The target is a regulator protein from Actinomycetes.

Target sequence: MPPWEIPSDQLPPVAAVQKLLRALADPVRLEMVRRLAADPAGEAPCSDLYEGLNKSTATHHFKILVEAGAFRPVMVGPSRGHRLRRDALQEAAPGLLDALMGALARQD

Starting nanobody (VHH) binder, numbered sequentially along the chain: QLQLVESGGGLVQAGGSMRLSCAASGTINYHAVGWHRQAPGKQRELVAKIDTSYPYYDDSVKGRFTISRDNTKNTVYLQMNSLKVEDTAVYYCAAQPNILTSDNYWGQGTQVTVSS

Predicted starting complex, target first:
């Protein structure tokens, strides 16, 4: 069985801005990003990201975010999880993550 | 069902300070949390909200009020400095569980009265 974690040199690159924005525009995926951003290390176990989804639906969303270069699979203790690729996102799309999270905080 | 209980309200002179607390009955780690207020005869209005590490403040309170949270205690705070008579209102704690719903959990409210 392939390991959960992907070596850094085998991660998908951060997608072009149009594809990245499409990956982030879905409400479920945006909530997943928001939850990772709440953690200082940018990580959470998969169970914290399901938010009422079945596992197959959540896995579909994880795959989209990993393929867009926004998430990477990591182990969070003994559990499978994801980490927000902050440095890669900042390099490819400077300021996007902070602007997005700031905009969500203003919504009411 | 998450329950929110506000405390710390009361009477204060204009120019004074007050700290409100809101205790949640469960985890609020992923909630967007905030404070609303309702003055007599007015609609409830957003005062401050914090989502992750990103705060938002209404223009009328910027520089005077500070929102914070302590997730280990499931508690939200509103530090109110340089209080004005127009800050007089019932203050309600709110917690939004995620961005997939516009519904909040609400507290019962705590009265803040600022006298001149």
């Amino acid at each position: 069985m392939p390991p959960w974690e992907i070596p850094s040199d085998q991660l998908p690159p951060v997608a072009a801005v149009q594809k990245l924005l499409r990956a982030l525009a879905d409400p479920v995926r945006l909530e997943m990003v928001r939850r990772l951003a709440a953690d200082p290390a940018g990580e959470a176990p998969c169970s914290d990201l399901y938010e009422g989804l079945n596992k197959s639906t959540a896995t579909h969303h994880f795959k989209i975010l990993v393929e867009a270069g926004a998430f990477r699979p990591v182990m969070v203790g003994p559990s499978r999880g994801h980490r927000l690729r902050r440095d890669a996102l900042q390099e490819a799309a400077p300021g996007l993550l902070d602007a997005l999270m700031g905009a969500l905080a203003r919504q009411d | 069902q998450l329950q929110l209980v506000e405390s710390g309200g009361g009477l204060v002179q204009a120019g004074g300070s007050m700290r409100l607390s809101c205790a949640a009955s469960g985890t609020i780690n992923y909630h967007a949390v905030g404070w609303h207020r309702q003055a007599p005869g007015k609609q409830r209005e957003l005062v401050a909200k914090i989502d992750t590490s990103y705060p938002y403040y209404d223009d009328s309170v910027k520089g005077r009020f500070t929102i914070s949270r302590d997730n280990t205690k499931n508690t939200v705070y509103l530090q109110m400095n340089s209080l004005k008579v127009e800050d007089t209102a019932v203050y309600y704690c709110a917690a939004q569980p995620n961005i997939l719903t516009s519904d909040n959990y609400w507290g019962q409210g705590t009265q803040v009265t600022v006298s001149s």

All structures here are computed rather than measured, so every effect on binding is a prediction.

The first mutant carries Asp51Thr in CDR2 of the binder, where Asp51 forms a salt bridge with target Arg34 and also lies against target Ala105. As a result of the mutation, much of the predicted affinity is lost relative to the starting design. The mutant cannot be placed on the target with confidence. Threonine has no charge to offer the arginine, which suggests that the salt bridge is an anchor. The starting design remains the template, meaning the best design so far, from which each mutant is made.

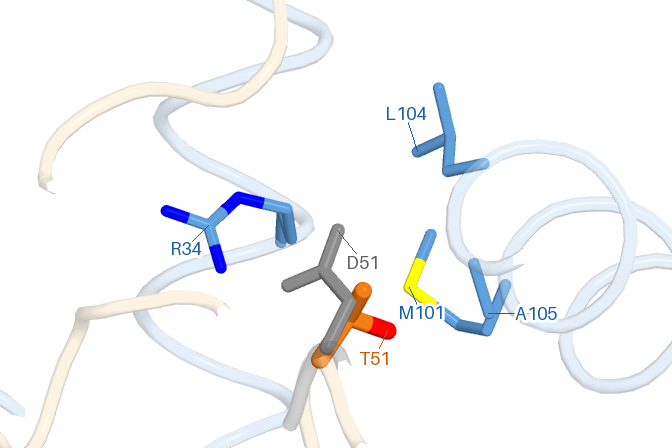
Asp51Thr, with the old side chain in gray, the new one in orange, and target Arg34, Met101, Leu104 and Ala105 in blue. Throughout, dashed lines are the polar contacts of just the one model drawn; a bond that most other predictions lack is treated as absent in the text.

Leu100Tyr puts an aromatic ring in place of a CDR3 leucine that rests on target Pro27. Following this mutation, the target is expected to be bound far worse than by the template. No reliable binding geometry emerges. The larger, more rigid tyrosine may not fit the surface that leucine occupies.

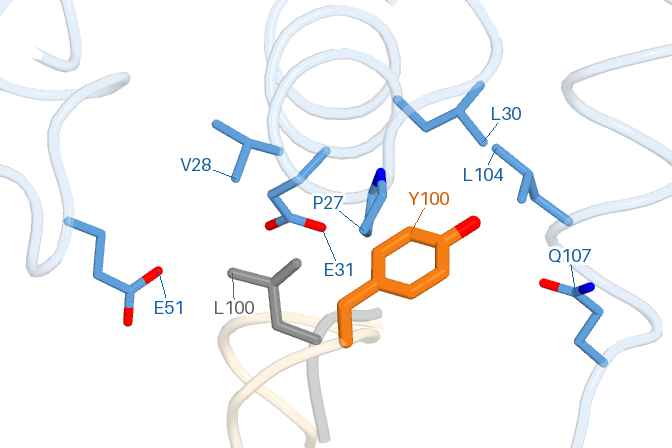
Leu100Tyr near target Pro27, Val28, Leu30 and Glu31.

Tyr54Asp alters a CDR2 tyrosine that hydrogen-bonds to target Asp98 and lies along target Asp98, Met101 and Gly102. When the mutation is modeled, the complex is strongly destabilized, and the binder's position becomes uncertain. Aspartate probably both gives up the packing of the ring and brings a negative charge toward an acidic target residue.

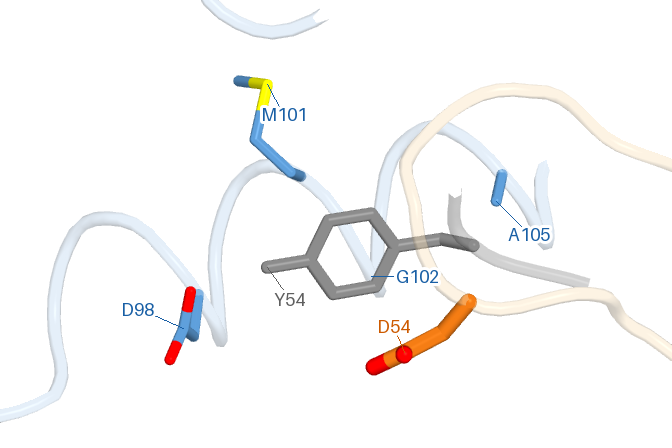
Tyr54Asp overlaid on the template's pose, with target Asp98, Met101, Gly102 and Ala105.

Asn98Arg changes a CDR3 asparagine that contacts target Glu31 and hydrogen-bonds to target Glu51. With this mutation, the nanobody is predicted to bind far less tightly, and no dependable contacts can be assigned. Two nearby glutamates might seem to invite a positive charge, but target Arg34 and Arg35 also border the site, and there may be too little room for a long side chain.

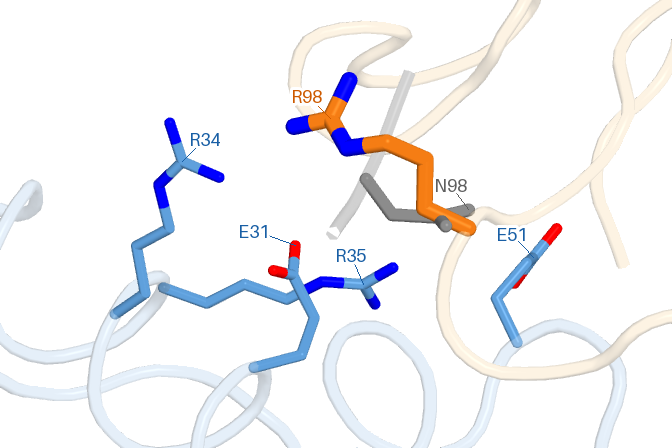
Asn98Arg among target Glu31, Arg34, Arg35 and Glu51.

Asn98Ser instead shortens that asparagine beside target Glu31 and Glu51. As a result, predicted affinity is gained. Serine keeps the contact with Glu31 but not the hydrogen bond to Glu51, while binder Ile99 now reaches target Leu104 and binder Leu100 reaches target Glu31. A smaller residue plausibly lets the loop settle against the target, outweighing the lost bond. This mutant becomes the template.

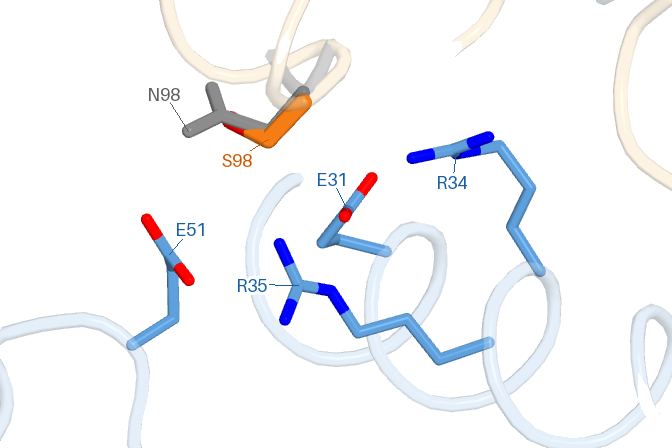
Asn98Ser with target Glu31, Arg34, Arg35 and Glu51.

Tyr54Ser keeps a hydroxyl group but removes the ring with which the binder covers target Asp98, Met101 and Gly102. Following the mutation, the target is predicted to be bound much more weakly than by the template. The model gives no trustworthy arrangement of the two proteins. Serine is probably too short to reproduce either the packing or the hydrogen bond to Asp98, so a loss here does not require charge repulsion.

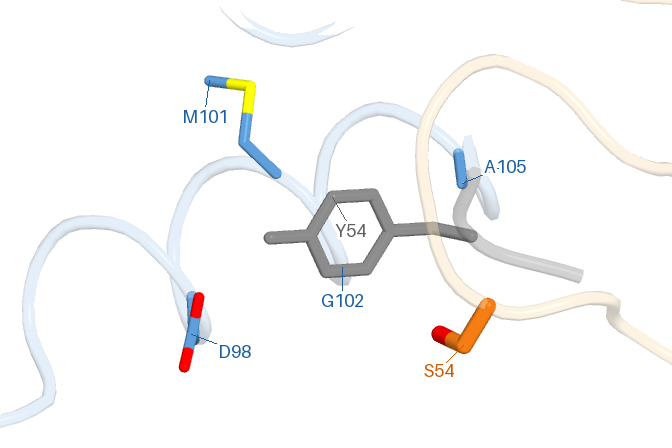
Tyr54Ser facing target Asp98, Met101, Gly102 and Ala105.

Thr52Ala trims a CDR2 threonine that sits against target Arg34, Ala37 and Ala38. In the model, the complex is greatly stabilized. Alanine retains the contacts with the two target alanines but not with Arg34; elsewhere, binder Tyr54 leaves target Gly102 and binder Ile99 leaves target Leu104. These losses do not explain the gain, although a lone methyl group may suit this stretch of helix better than a branched, polar side chain. Thr52Ala joins Asn98Ser in the template.

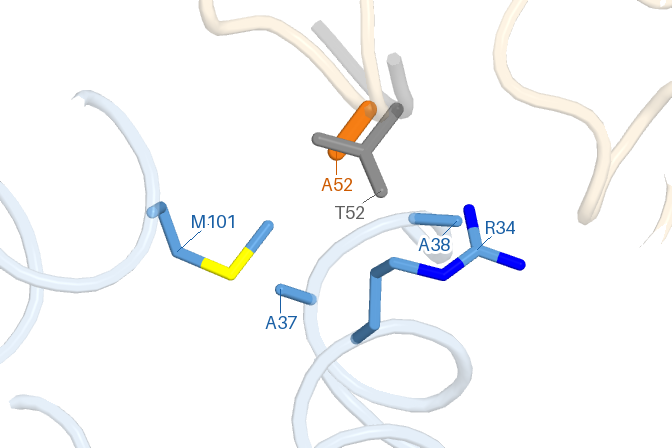
Thr52Ala beside target Arg34, Ala37, Ala38 and Met101.

Ser98Arg places arginine at binder position 98 in the updated template, where serine only grazes target Glu31, Arg34, Arg35 and Glu51. This mutant is expected to bind far less tightly, and its placement on the target is unresolved. Arginine thus fares alike in both backgrounds, consistent with a site too confined for it.

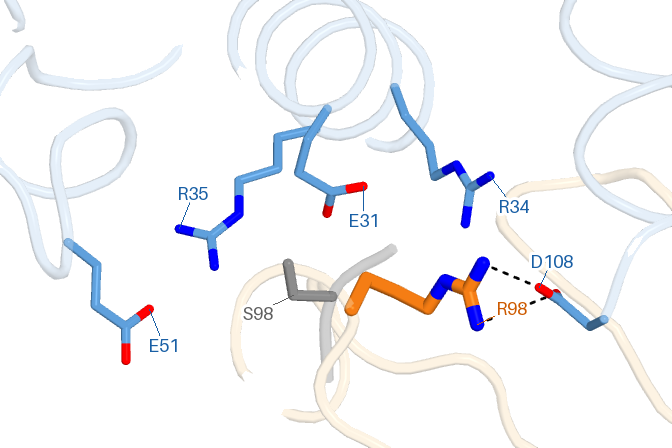
Ser98Arg with target Glu31, Arg34, Arg35, Glu51 and Asp108.

Ser98Tyr exchanges the same serine, with its faint contacts to those charged target residues, for an uncharged aromatic residue. The result is a large loss of computed affinity, with no well-defined complex. Because tyrosine is neutral, bulk appears to be a better common explanation than charge for the losses at this position.

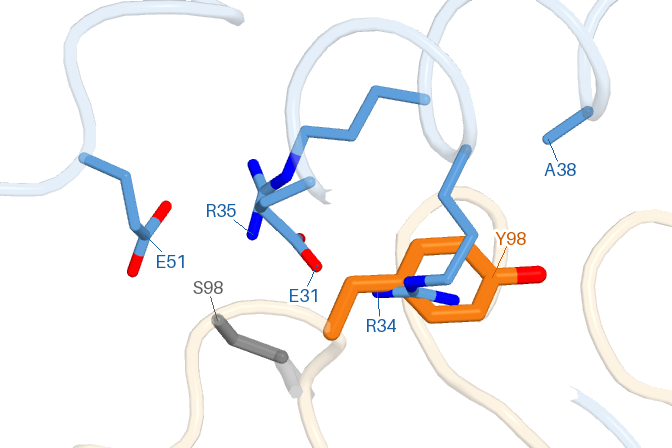
Ser98Tyr superposed on the template's pose, near target Glu31, Arg34, Arg35, Ala38 and Glu51.

Tyr54His substitutes a smaller ring for the binder tyrosine, which in the current template hydrogen-bonds to target Asp98 and packs against it and target Met101. After this change, the target is expected to be bound worse than by the template. Histidine touches target Met101 and Gly102 but no longer engages Asp98. The loss is milder than with aspartate or serine, suggesting that a ring preserves useful packing while the reach of the tyrosine hydroxyl adds something further.

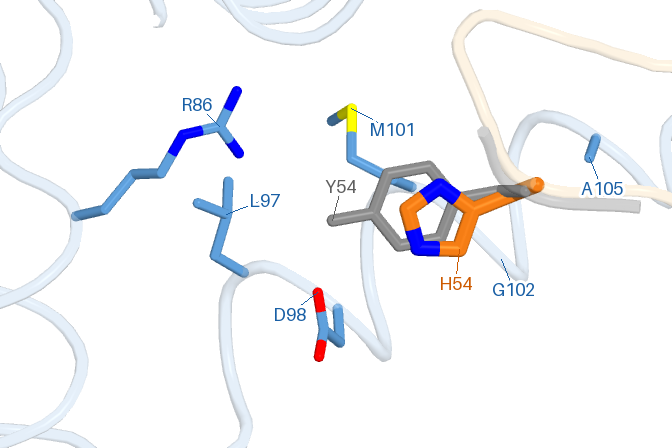
Tyr54His near target Arg86, Asp98, Met101 and Gly102.

Leu100Gly removes a binder side chain that by now contacts target Pro27, Val28 and Glu31. The modeled complex is severely destabilized, and no credible pose is obtained. Glycine offers no side chain for packing and may also loosen CDR3. Taken with the tyrosine mutant, this points to a need for a nonpolar side chain of about leucine's size.

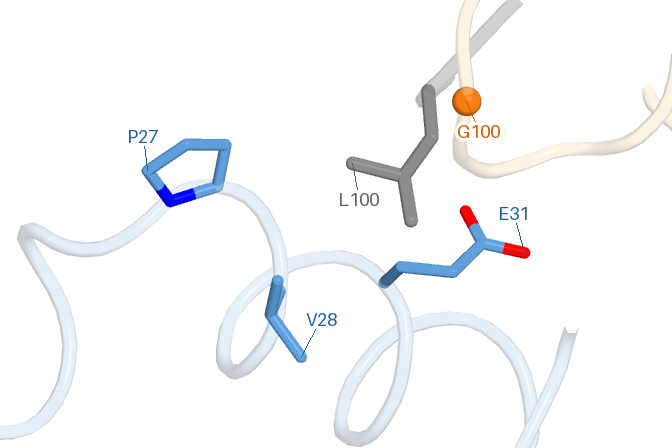
Leu100Gly laid onto the template's pose, with target Pro27, Val28 and Glu31.

Pro97Asn replaces a CDR3 proline whose backbone hydrogen-bonds to target Arg34 and Arg35. Following the mutation, the nanobody is predicted to hold the target far less tightly. Its new contacts cannot be established. Asparagine has the same backbone carbonyl, so the likely difference is conformational: the proline ring may keep that group directed toward the arginines.

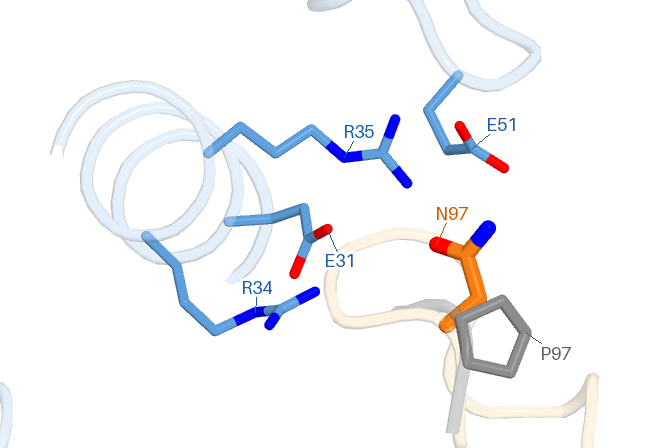
Pro97Asn overlaid on the template's pose, beside target Glu31, Arg34, Arg35 and Glu51.

Asp51Ile puts a hydrophobic residue in place of the binder aspartate that pairs with target Arg34 and touches target Ala105. As a result, predicted affinity falls sharply, and the binder again lacks a convincing position. Neither polar threonine nor nonpolar isoleucine substitutes for aspartate. This supports a role for the negative charge, though both replacements also branch close to the backbone and could fit poorly.

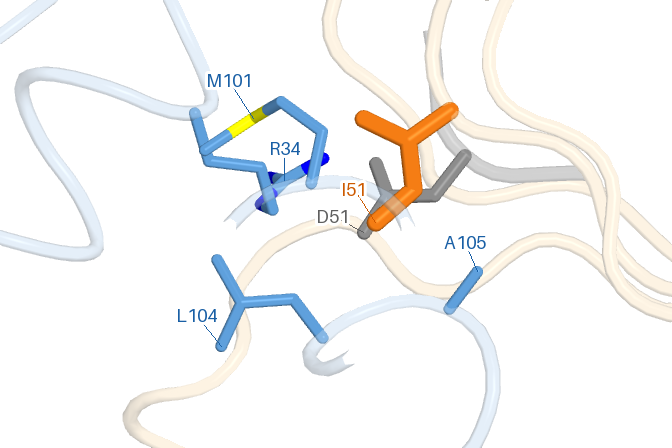
Asp51Ile with target Arg34, Met101, Leu104 and Ala105.

Ile99Arg changes a CDR3 isoleucine that lies against target Leu30 and Glu31 and makes a backbone hydrogen bond to the latter. Following this mutation, the target is predicted to be bound about as well as by the template. Arginine keeps the backbone bond, shifts its packing to target Arg34, Leu104 and Gln107, and hydrogen-bonds to the target backbone at Leu104, Gln107 and Asp108. Binder Lys49 also gains a salt bridge to target Asp108, and binder Ser98 a hydrogen bond to target Glu51. The added interactions may merely offset the lost isoleucine packing and the cost of ordering and desolvating a long charged chain. The template keeps Ile99.

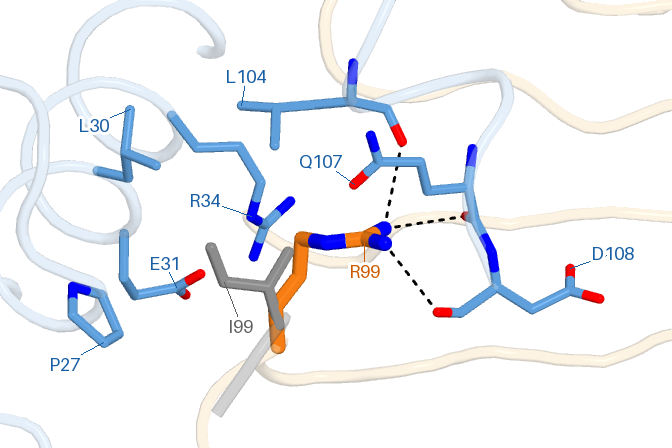
Ile99Arg among target Leu30, Glu31, Arg34, Leu104, Gln107 and Asp108.

Ala32Gln lengthens a CDR1 alanine in marginal contact with target Arg34. When it is modeled, the stability of the complex is essentially unaffected. Glutamine hydrogen-bonds to the backbone of target Leu104, and binder Ile99 gains contact with target Arg34, but the backbone bond from binder Pro97 to that arginine disappears. The changes seem to cancel, and the mutation is not carried forward.

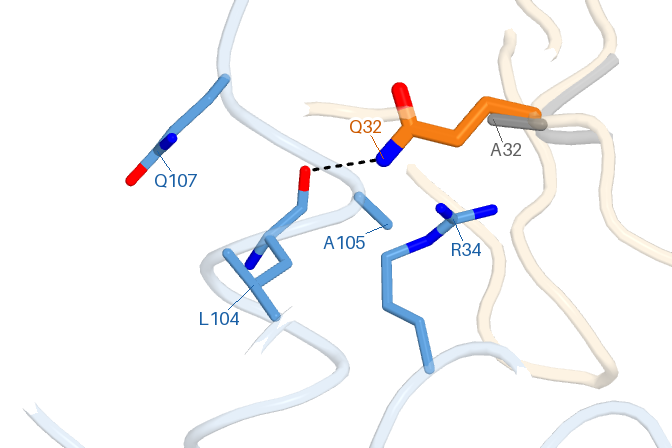
Ala32Gln near target Arg34, Leu104, Ala105 and Gln107.

Asn29Lys adds a positive charge in CDR1, where asparagine just brushes target Ala38. With this mutation, the nanobody is expected to bind more tightly. Lysine lies against target Asp39, a loop residue, and forms a salt bridge with it. Target Arg34 again gains contact with binder Ile99 and loses its bond to binder Pro97. Since that exchange also accompanies the neutral Ala32Gln, the salt bridge is the likelier source of the gain. Asn29Lys is added to the template.

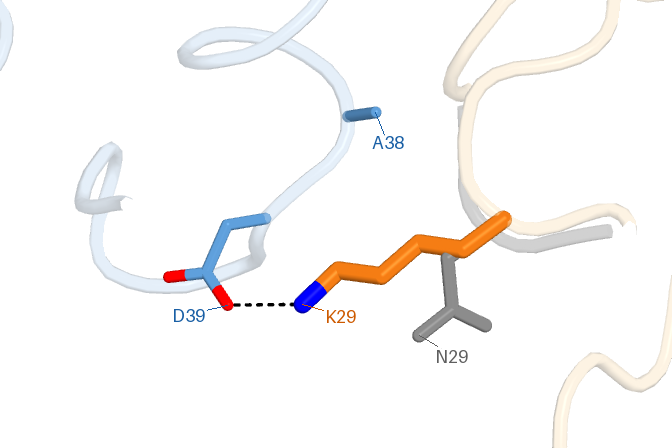
Asn29Lys beside target Ala38 and Asp39.

Ser98Lys introduces lysine where the binder serine lightly touches target Glu31, Arg34 and Arg35. As a result, a great deal of predicted affinity is lost. Lysine does contact target Glu31 and Glu51, but binder Ile99 trades its packing against Glu31 for target Leu104. Hydrogen bonds are also lost between binder Lys49 and the backbone of target Ala105, and between the backbone of binder Pro97 and target Arg35. The long side chain appears to displace its neighbors, in keeping with the other bulky residues at this position.

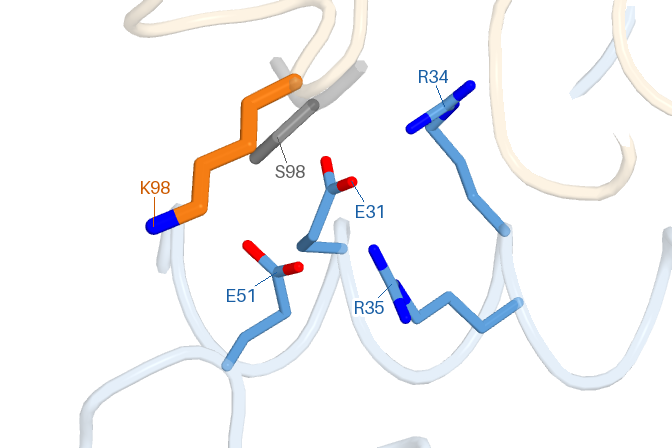
Ser98Lys among target Glu31, Arg34, Arg35 and Glu51.

Tyr56Met replaces a CDR2 tyrosine that rests against target Ala105 and Arg106. Following the mutation, the target is expected to be bound about as well as by the template. Methionine keeps only the Arg106 contact, and binder Lys62 comes close to that like-charged residue. The ring seems dispensable when another sizable side chain can lie along the arginine. The template retains Tyr56.

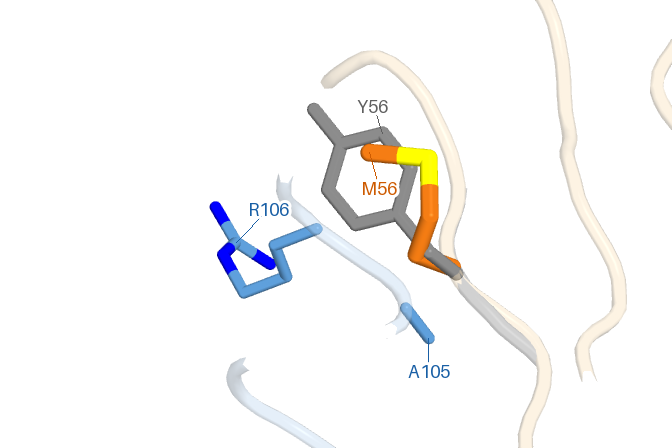
Tyr56Met with target Ala105 and Arg106.

The best design of the series is Asn29Lys/Thr52Ala/Asn98Ser. It is predicted to bind far better than the starting nanobody, and its interface is modeled with confidence.

Final sequence: QLQLVESGGGLVQAGGSMRLSCAASGTIKYHAVGWHRQAPGKQRELVAKIDASYPYYDDSVKGRFTISRDNTKNTVYLQMNSLKVEDTAVYYCAAQPSILTSDNYWGQGTQVTVSS

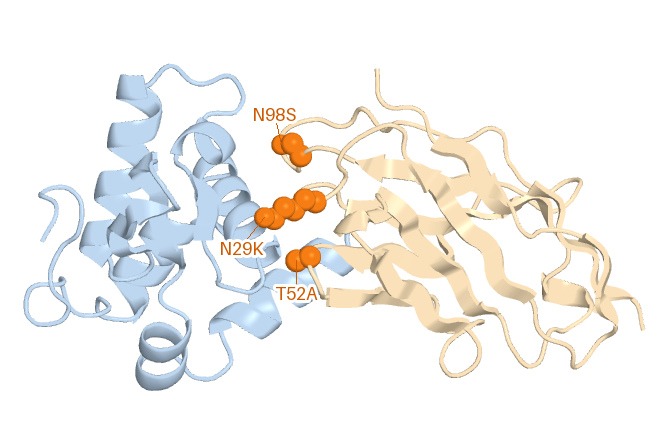
The whole final complex, with the target in pale blue, the binder in pale orange and the Asn29Lys/Thr52Ala/Asn98Ser side chains as orange spheres.

The predictions favor a binder that spans two largely helical stretches of the target, Pro27 to Asp39 and Asp98 to Gln107. In CDR2, they call for aspartate at position 51 to pair with target Arg34, a small alanine at 52 against target Ala37 and Ala38, and tyrosine at 54 to cover target Met101 and hydrogen-bond to target Asp98. In CDR3, they favor proline at 97, a small serine at 98 and leucine at 100 against target Pro27, Val28 and Glu31. In CDR1, lysine at 29 adds a salt bridge to target Asp39. Binder Tyr30 hydrogen-bonds to target Arg34 and Asp48, and binder Lys49 to the target backbone at Ala105 and Gln107, but neither is tested by mutation.

Binder positions 32, 56 and 99 accept glutamine, methionine and arginine, respectively, without a predicted gain, so additional contacts alone are no reason to keep a mutation. The changes to avoid, according to the models, are long or bulky residues at 98, neutral replacements at 51, smaller residues at 54, loss of the proline at 97, and either removing the side chain at 100 or enlarging it to tyrosine.